Reshaping a minibinder against a bacterial amidase

A site built largely from polar loops poses a chemical problem: its side chains and backbone are comfortable in water, and a binder must compensate for the water it displaces. An 87-residue minibinder faced such a site on N-acetylmuramoyl-L-alanine amidase from Pasteurellaceae. All structures and changes in binding described here were computed, not measured.

Target sequence: MAIEKIIIHCAATQNGVRLAKRGKTAAQIIDDWHFDAHFRREINNKIAFNRHLHAIGYHFVIDTHGVVETGRKVGEIGAHCRGQNRNSIGICLVGTDRFTVAQWQALANLVRDLSRKYPNATLHGHREFARKICPGFDVAEWVDNDCQPLVEHVIMELEHE

Starting binder: MKLLKIEEKGDSGPANSPTIYHFEEGISIQVYLNGDASDPEGSVYWVLEVFKGDKFIKVLNASEEESKIAEKAVKEKDSDAILELVK

Backbone model:
């Protein structure tokens, strides 16, 4: 199965607030959300990769500290973007439309590594395929700016109140 | 088009656990539930993928109405309804 797209999402959570909590990773929190939404992973895929995740639709999750967590295995059909799941990789940034320097650095590194492995894959935001603001910034614009985000989309310090 | 067999690869409720309808002339339709990650929640929809041998031919990402038809067809093993959805 050929990977043709890398699609960037946001979690639609408060900017700068870590999603991981109470012994669960960000991927595990999102797994709970997607399980409640009736997403499921095929049992053989689960057993082969991240058996503890039951439902998560994304392949990668990047929480506020810039740690890249895995969800579905690359090559497993995702559940993150209607019409695009079979041939794409889904990456979720925790937040809505402003992300930490660590998140931006992790995203750029991950996309570079994935683009090297999948040289025919194009980069997209979820908003290109649905009527929504997700991922809260223009991915094509970000790519055209040498993967440097516009200042309005950057959190220079974590916003804990 | 004549149905040859139905292959169930597990519980048809979860995403990516397809039921495969095998027809004559190497045609098969893989039917499964998938999703879109909408903000912290998501939504599900039925997918019907048509193959000839190992070659992907086309996909239906079912609308709400088409998903109701697909769900009923899967429960009732109604291969004519599955075939009609993908024409």
């Amino acid at each position: 199965m050929a990977i043709e797209k890398i699609i960037i999402h946001c979690a639609a959570t408060q900017n700068g607030v870590r999603l991981a909590k109470r012994g669960k990773t960000a991927a595990q929190i999102i797994d709970d959300w997607h399980f409640d939404a009736h997403f499921r992973r095929e049992i053989n895929n689960k057993i082969a990769f991240n058996r503890h995740l039951h439902a998560i639709g994304y392949h990668f999750v990047i929480d506020t500290h810039g740690v890249v967590e895995t969800g579905r295995k690359v090559g497993e059909i995702g559940a993150h973007c209607r019409g695009q799941n079979r041939n794409s990789i889904g990456i979720c940034l925790v937040g809505t439309d402003r992300f930490t320097v660590a998140q931006w650095q992790a995203l750029a590194n991950l996309v570079r590594d994935l683009s090297r492995k999948y040289p025919n894959a194009t980069l997209h935001g979820h908003r290109e395929f649905a009527r929504k603001i997700c991922p809260g910034f223009d991915v094509a614009e970000w790519v055209d700016n040498d993967c440097q985000p516009l200042v309005e989309h950057v959190i220079m310090e974590l916003e804990h109140e | 088009m004549k149905l040859l067999k139905i292959e169930e690869k597990g519980d048809s409720g979860p995403a990516n656990s397809p039921t495969i309808y095998h027809f004559e002339e190497g045609i098969s339709i893989q039917v499964y539930l998938n999703g879109d990650a909408s903000d912290p929640e998501g939504s599900v929809y039925w997918v019907l993928e048509v193959f000839k041998g190992d070659k992907f031919i086309k996909v239906l990402n079912a609308s709400e109405e088409e998903s109701k038809i697909a769900e009923k067809a899967v429960k009732e093993k109604d291969s004519d309804a599955i075939l009609e959805l993908v024409k």

Each step made one or two swaps in the parent sequence, meaning the best binder up to that point.

The first step put glutamine in place of loop residue Asn16 and aspartate in place of Asn61, on strand 5. Modelled with the target, this variant was seemingly a stronger binder. Asn16 had only grazed the target, whereas Gln16 rested against its Arg40 and formed a backbone hydrogen bond with its Ile43. Position 61 kept its backbone bond to target Arg82, while binder Tyr45 lost a bond to target Gly83. Neither swap could be credited alone, and both were carried forward.

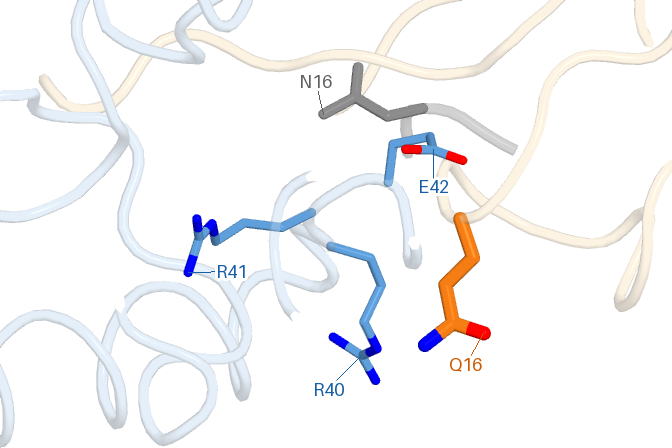
Glutamine (orange) in place of Asn16 (gray, old binder overlaid on the new pose), with target Arg40, Arg41 and Glu42 (blue). Dashes in these pictures mark polar contacts in a single prediction; the text follows the consensus of the predictions, so the two can differ.

With lysine in place of Phe56 and glutamate in place of Asp61, both on strand 5, the binder was predicted to fall far short of the parent sequence. Phe56 had lain against target Arg86, and the backbone of Asp61 had bonded to target Arg82. The variant could not be placed reliably, so its contacts were unknown.

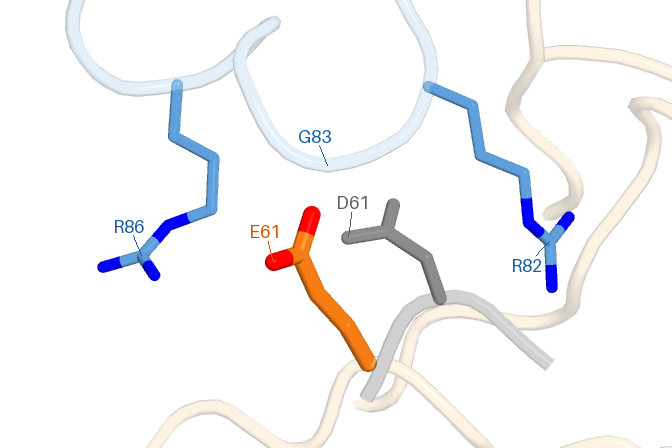
Glutamate in place of Asp61, near target Arg82, Gly83 and Arg86.

Given threonine in place of Gly35 on strand 3 and lysine in place of Tyr45 on strand 4, the binder was expected to hold on far more loosely. Both original residues had hydrogen-bonded to target Asn85, and the tyrosine had leaned on target Arg82. No dependable complex emerged; crowding at the glycine position or repulsion between lysine and arginine may have contributed.

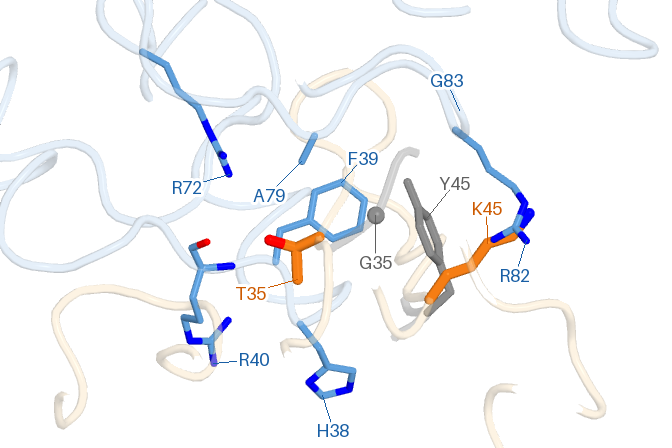
Threonine in place of Gly35 and lysine in place of Tyr45, overlaid on the earlier pose near target Phe39, Ala79 and Arg82.

A variant with tryptophan in place of both loop residue Ser38 and strand residue Phe56 was modelled as a far weaker binder. Ser38 had hydrogen-bonded to target His126 and Lys132, where a bulky ring might not fit. With the complex uncertain and Phe56 also changed, the cause stayed open.

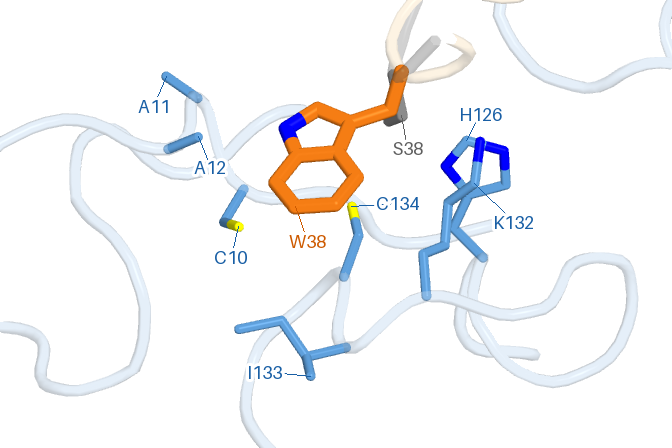
Tryptophan in place of Ser38, near target His126, Lys132 and Cys134.

Carrying asparagine in place of Asp36 and aspartate in place of Pro40, in the same loop, the binder greatly underperformed the parent sequence in the prediction. Asp36 had nestled against target Cys81 and Arg82, bonding to the Arg82 backbone and to target His126, while Pro40 had only skimmed target Lys132. This made Asp36 the likelier loss, though there was no trustworthy structure to check.

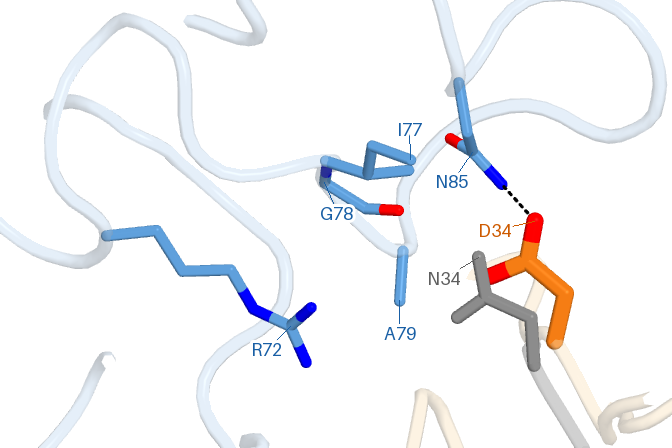
Aspartate in place of Asn34, near target Gly78, Ala79 and Asn85.

With aspartate in place of Asn34 on strand 3 and phenylalanine in place of Pro40, a step taken just before that asparagine variant, the computed hold was far looser than that of the same parent sequence. Asn34 had hydrogen-bonded to the backbone of target Gly78 and touched target Ala79. Aspartate cannot donate a side-chain hydrogen bond as asparagine can, a possible reason that no convincing complex formed, although the second swap clouded this.

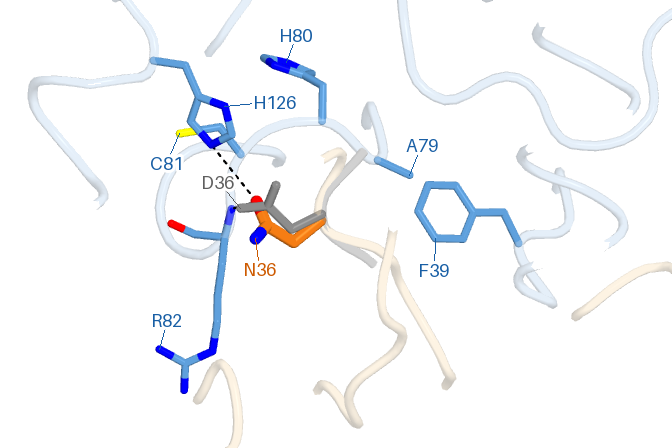
Asparagine in place of Asp36, near target Cys81, Arg82 and His126.

Proline in place of Asp36, on its own, gave what modelling suggested was a far weaker binder. No clear binding position remained. Proline lacks both a carboxylate and a backbone NH, and it constrains a loop, so it probably could not reproduce the bonds to target Arg82 and His126.

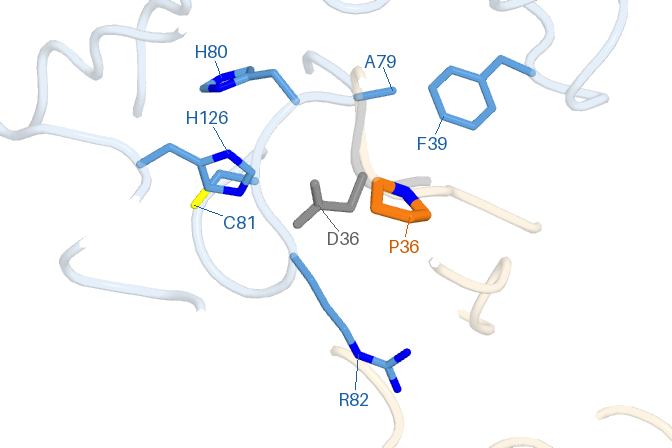
Proline in place of Asp36, near target Cys81, Arg82 and His126.

The binder with leucine in place of Asn34 was predicted to trail the parent sequence by a wide margin. Its placement was unresolved. Leucine is similar in size but has no polar side-chain group, suggesting that the hydrogen bond to target Gly78 mattered more than filling the space.

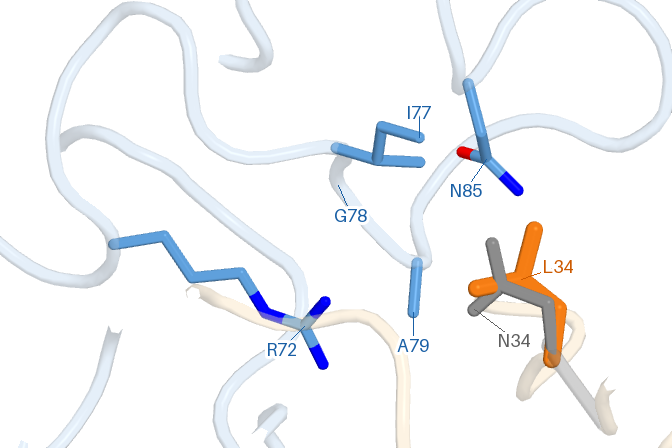
Leucine in place of Asn34, overlaid on the earlier pose near target Gly78, Ala79 and Asn85.

After receiving glutamate in place of Gly13 and aspartate in place of Ser63, both in loops, the binder was expected to hold the target more tightly. Gly13 had made no lasting contact, but Glu13 formed a salt bridge with target Arg40. Position 63 only brushed target Arg82 before and after. The bridge was the likelier explanation, though it was not tested alone. Both swaps joined the parent sequence.

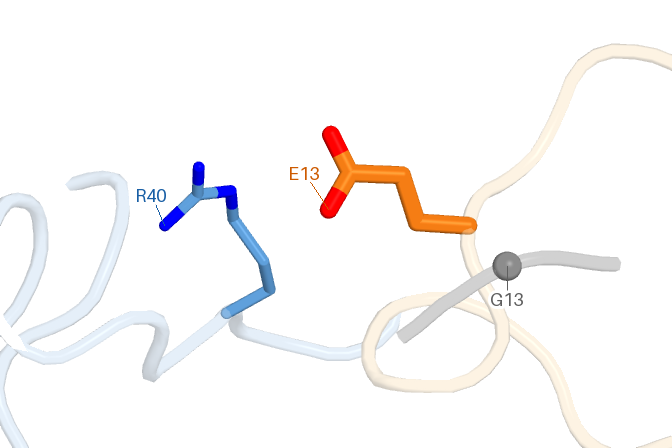
Glutamate in place of Gly13, with target Arg40.

The variant with alanine in place of loop residue Ser17 seemed, in the model, no different as a binder. Serine had lacked a steady partner and alanine merely grazed target Glu42, so little appeared to be at stake. Binder Ser38 also lost its packing against target Lys132. The swap was not kept.

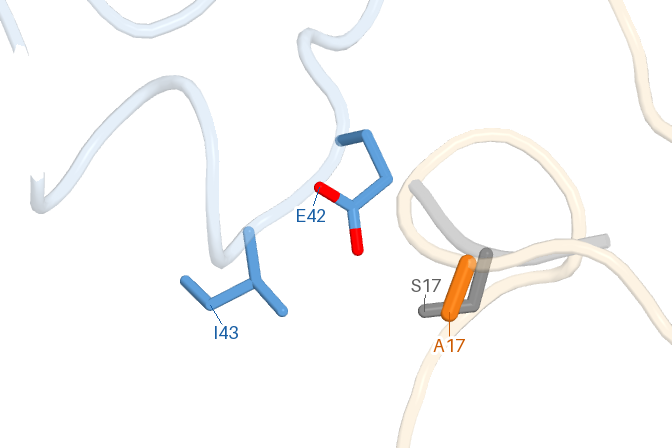
Alanine in place of Ser17, near target Glu42 and Ile43.

With alanine in place of Gln16, the binder roughly matched the parent sequence in predicted binding. The packing against target Arg40 and the backbone bond to target Ile43 gave way to glancing contacts. The contacts did not explain why this cost so little. Gln16 stayed, but it was apparently dispensable here.

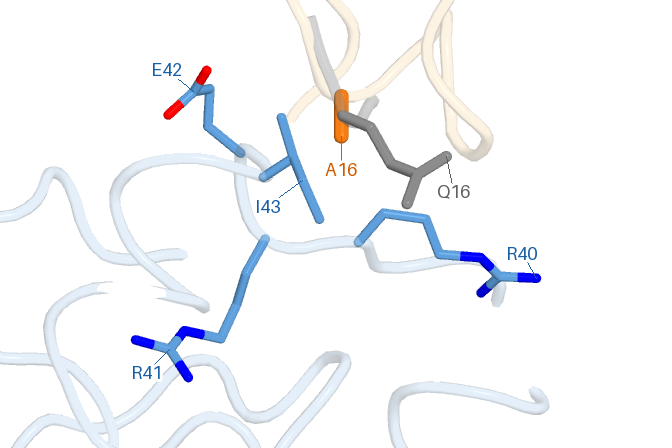
Alanine in place of Gln16, beside target Arg40 through Ile43.

Lysine in place of Phe56, now alone, loosened the computed hold. An aromatic ring can lie favorably against arginine, as Phe56 had against target Arg86, whereas lysine brought a like charge close to it. Repulsion and lost packing plausibly explained the decline, and Phe56 was retained.

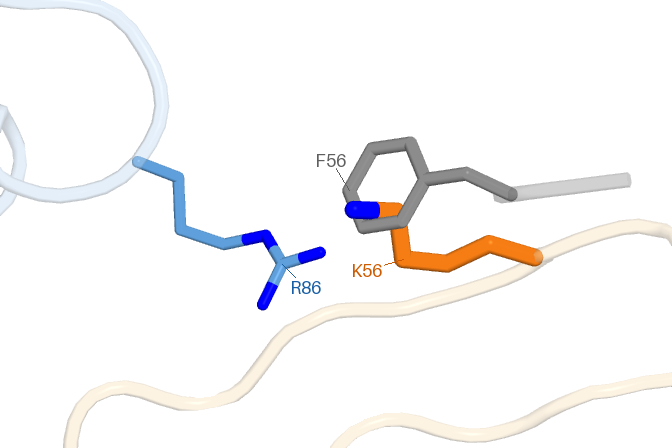
Lysine in place of Phe56, with target Arg86.

Modelled with aspartate in place of Lys9 and leucine in place of Ala62, both in loops, the binder seemed about as strong as before. Position 9 gave up only faint contacts, and Leu62 preserved the backbone bond to target Arg82. New hydrogen bonds from binder Ser38 to target Lys132 and from binder Asp61 to target Gly83 brought no evident benefit. Neither swap was kept.

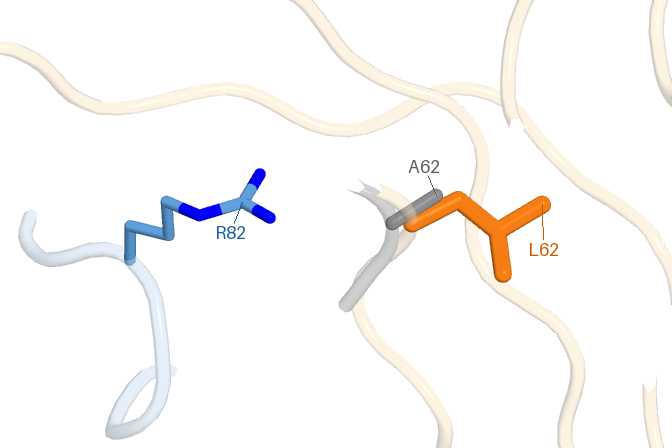
Leucine in place of Ala62, with target Arg82.

Bearing tryptophan in place of Glu49 on strand 4 and threonine in place of Asp61 on strand 5, the binder was predicted to underperform the parent sequence badly. Glu49 had formed a salt bridge with target Arg86, which tryptophan could not replace, and Asp61 had bonded to target Arg82 through its backbone. No reliable complex resulted, and either swap could have been responsible.

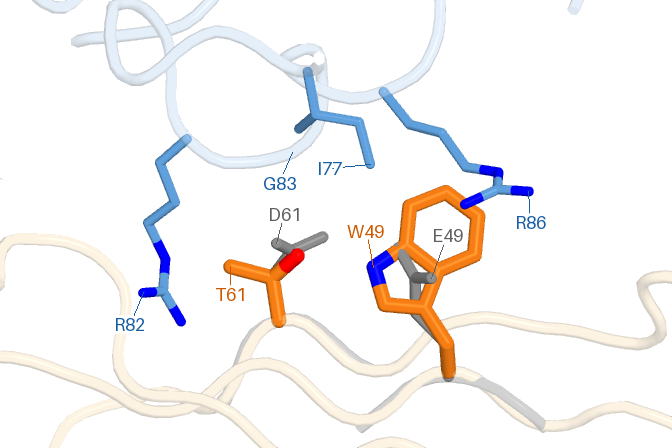
Tryptophan in place of Glu49 and threonine in place of Asp61, overlaid on the earlier pose near target Arg82 and Arg86.

With aspartate in place of loop residue Pro14, the binder was expected to grip the target far more tightly. Proline had had no stable partner, whereas Asp14 formed a salt bridge with target Lys46 and lay against target His54. Its neighbors engaged too: Glu13 and Gln16 gained hydrogen bonds to target Arg40, and Ala15 settled against target Ile43. The added charge, perhaps helped by removing proline's rigidity, seemed to seat the loop better. This swap was carried forward.

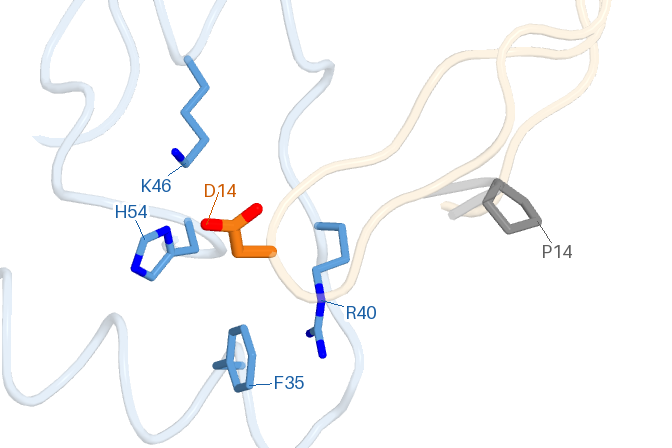
Aspartate in place of Pro14, with the old binder overlaid on the new pose near target Arg40, Lys46 and His54.

The variant with tyrosine in place of Ala62 was, as modelled, a weaker binder. Position 62 lost its backbone bond to target Arg82. Elsewhere, binder Gln16, Pro18 and Ala37 lost interactions with target Arg40, Glu42 and Ala79 respectively, despite gains at binder Asp14 and Glu49. Since leucine had been tolerated, the aromatic ring may have been too large or awkwardly shaped. Ala62 remained.

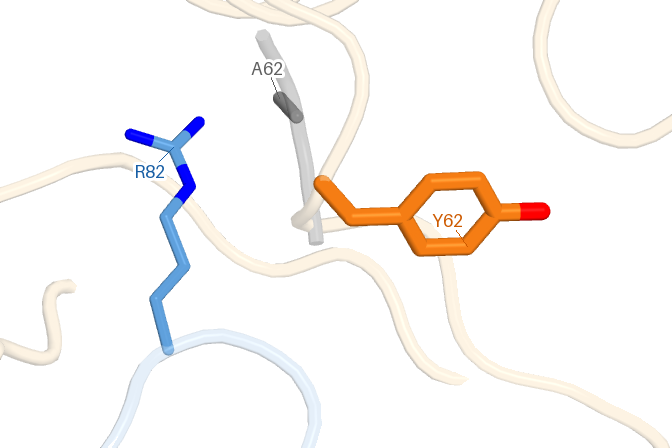
Tyrosine in place of Ala62, with the old binder overlaid on the new pose near target Arg82.

The best design overall carried Glu13, Asp14, Gln16, Asp61 and Asp63, and was predicted to bind far better than the starting binder, with a confidently modelled interface.

Final binder: MKLLKIEEKGDSEDAQSPTIYHFEEGISIQVYLNGDASDPEGSVYWVLEVFKGDKFIKVLDADEEESKIAEKAVKEKDSDAILELVK

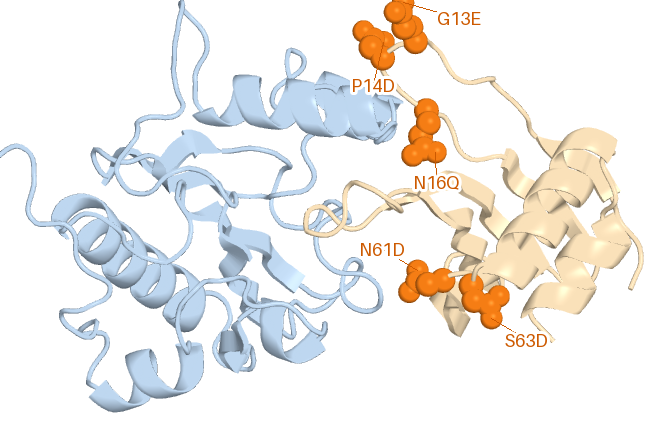
The final complex, with the target pale blue, the binder pale orange and side chains changed from the start as orange spheres.

The predictions favored an intact binder segment from Asn34 to Ser38, whose small or polar residues met target Gly78 through Arg82, Asn85, His126 and Lys132. Around it, the best design set Val44 against target His38 and Phe39, aromatic Tyr45 and Phe56 against target Arg82 and Arg86, and acidic Glu49 against that same Arg86. Binder positions 61 and 62 bonded through their backbones and allowed some variation.

Predicted gains were clearest with aspartate at binder position 14, facing target Lys46, and less certain for glutamate at 13, whose salt bridge did not persist in the final model. Single swaps argued against leucine at 34, proline at 36, lysine at 56 and tyrosine at 62. Overall, the models favored preserving the central hydrogen bonds while giving an underused loop acidic side chains within reach of the target's basic ones.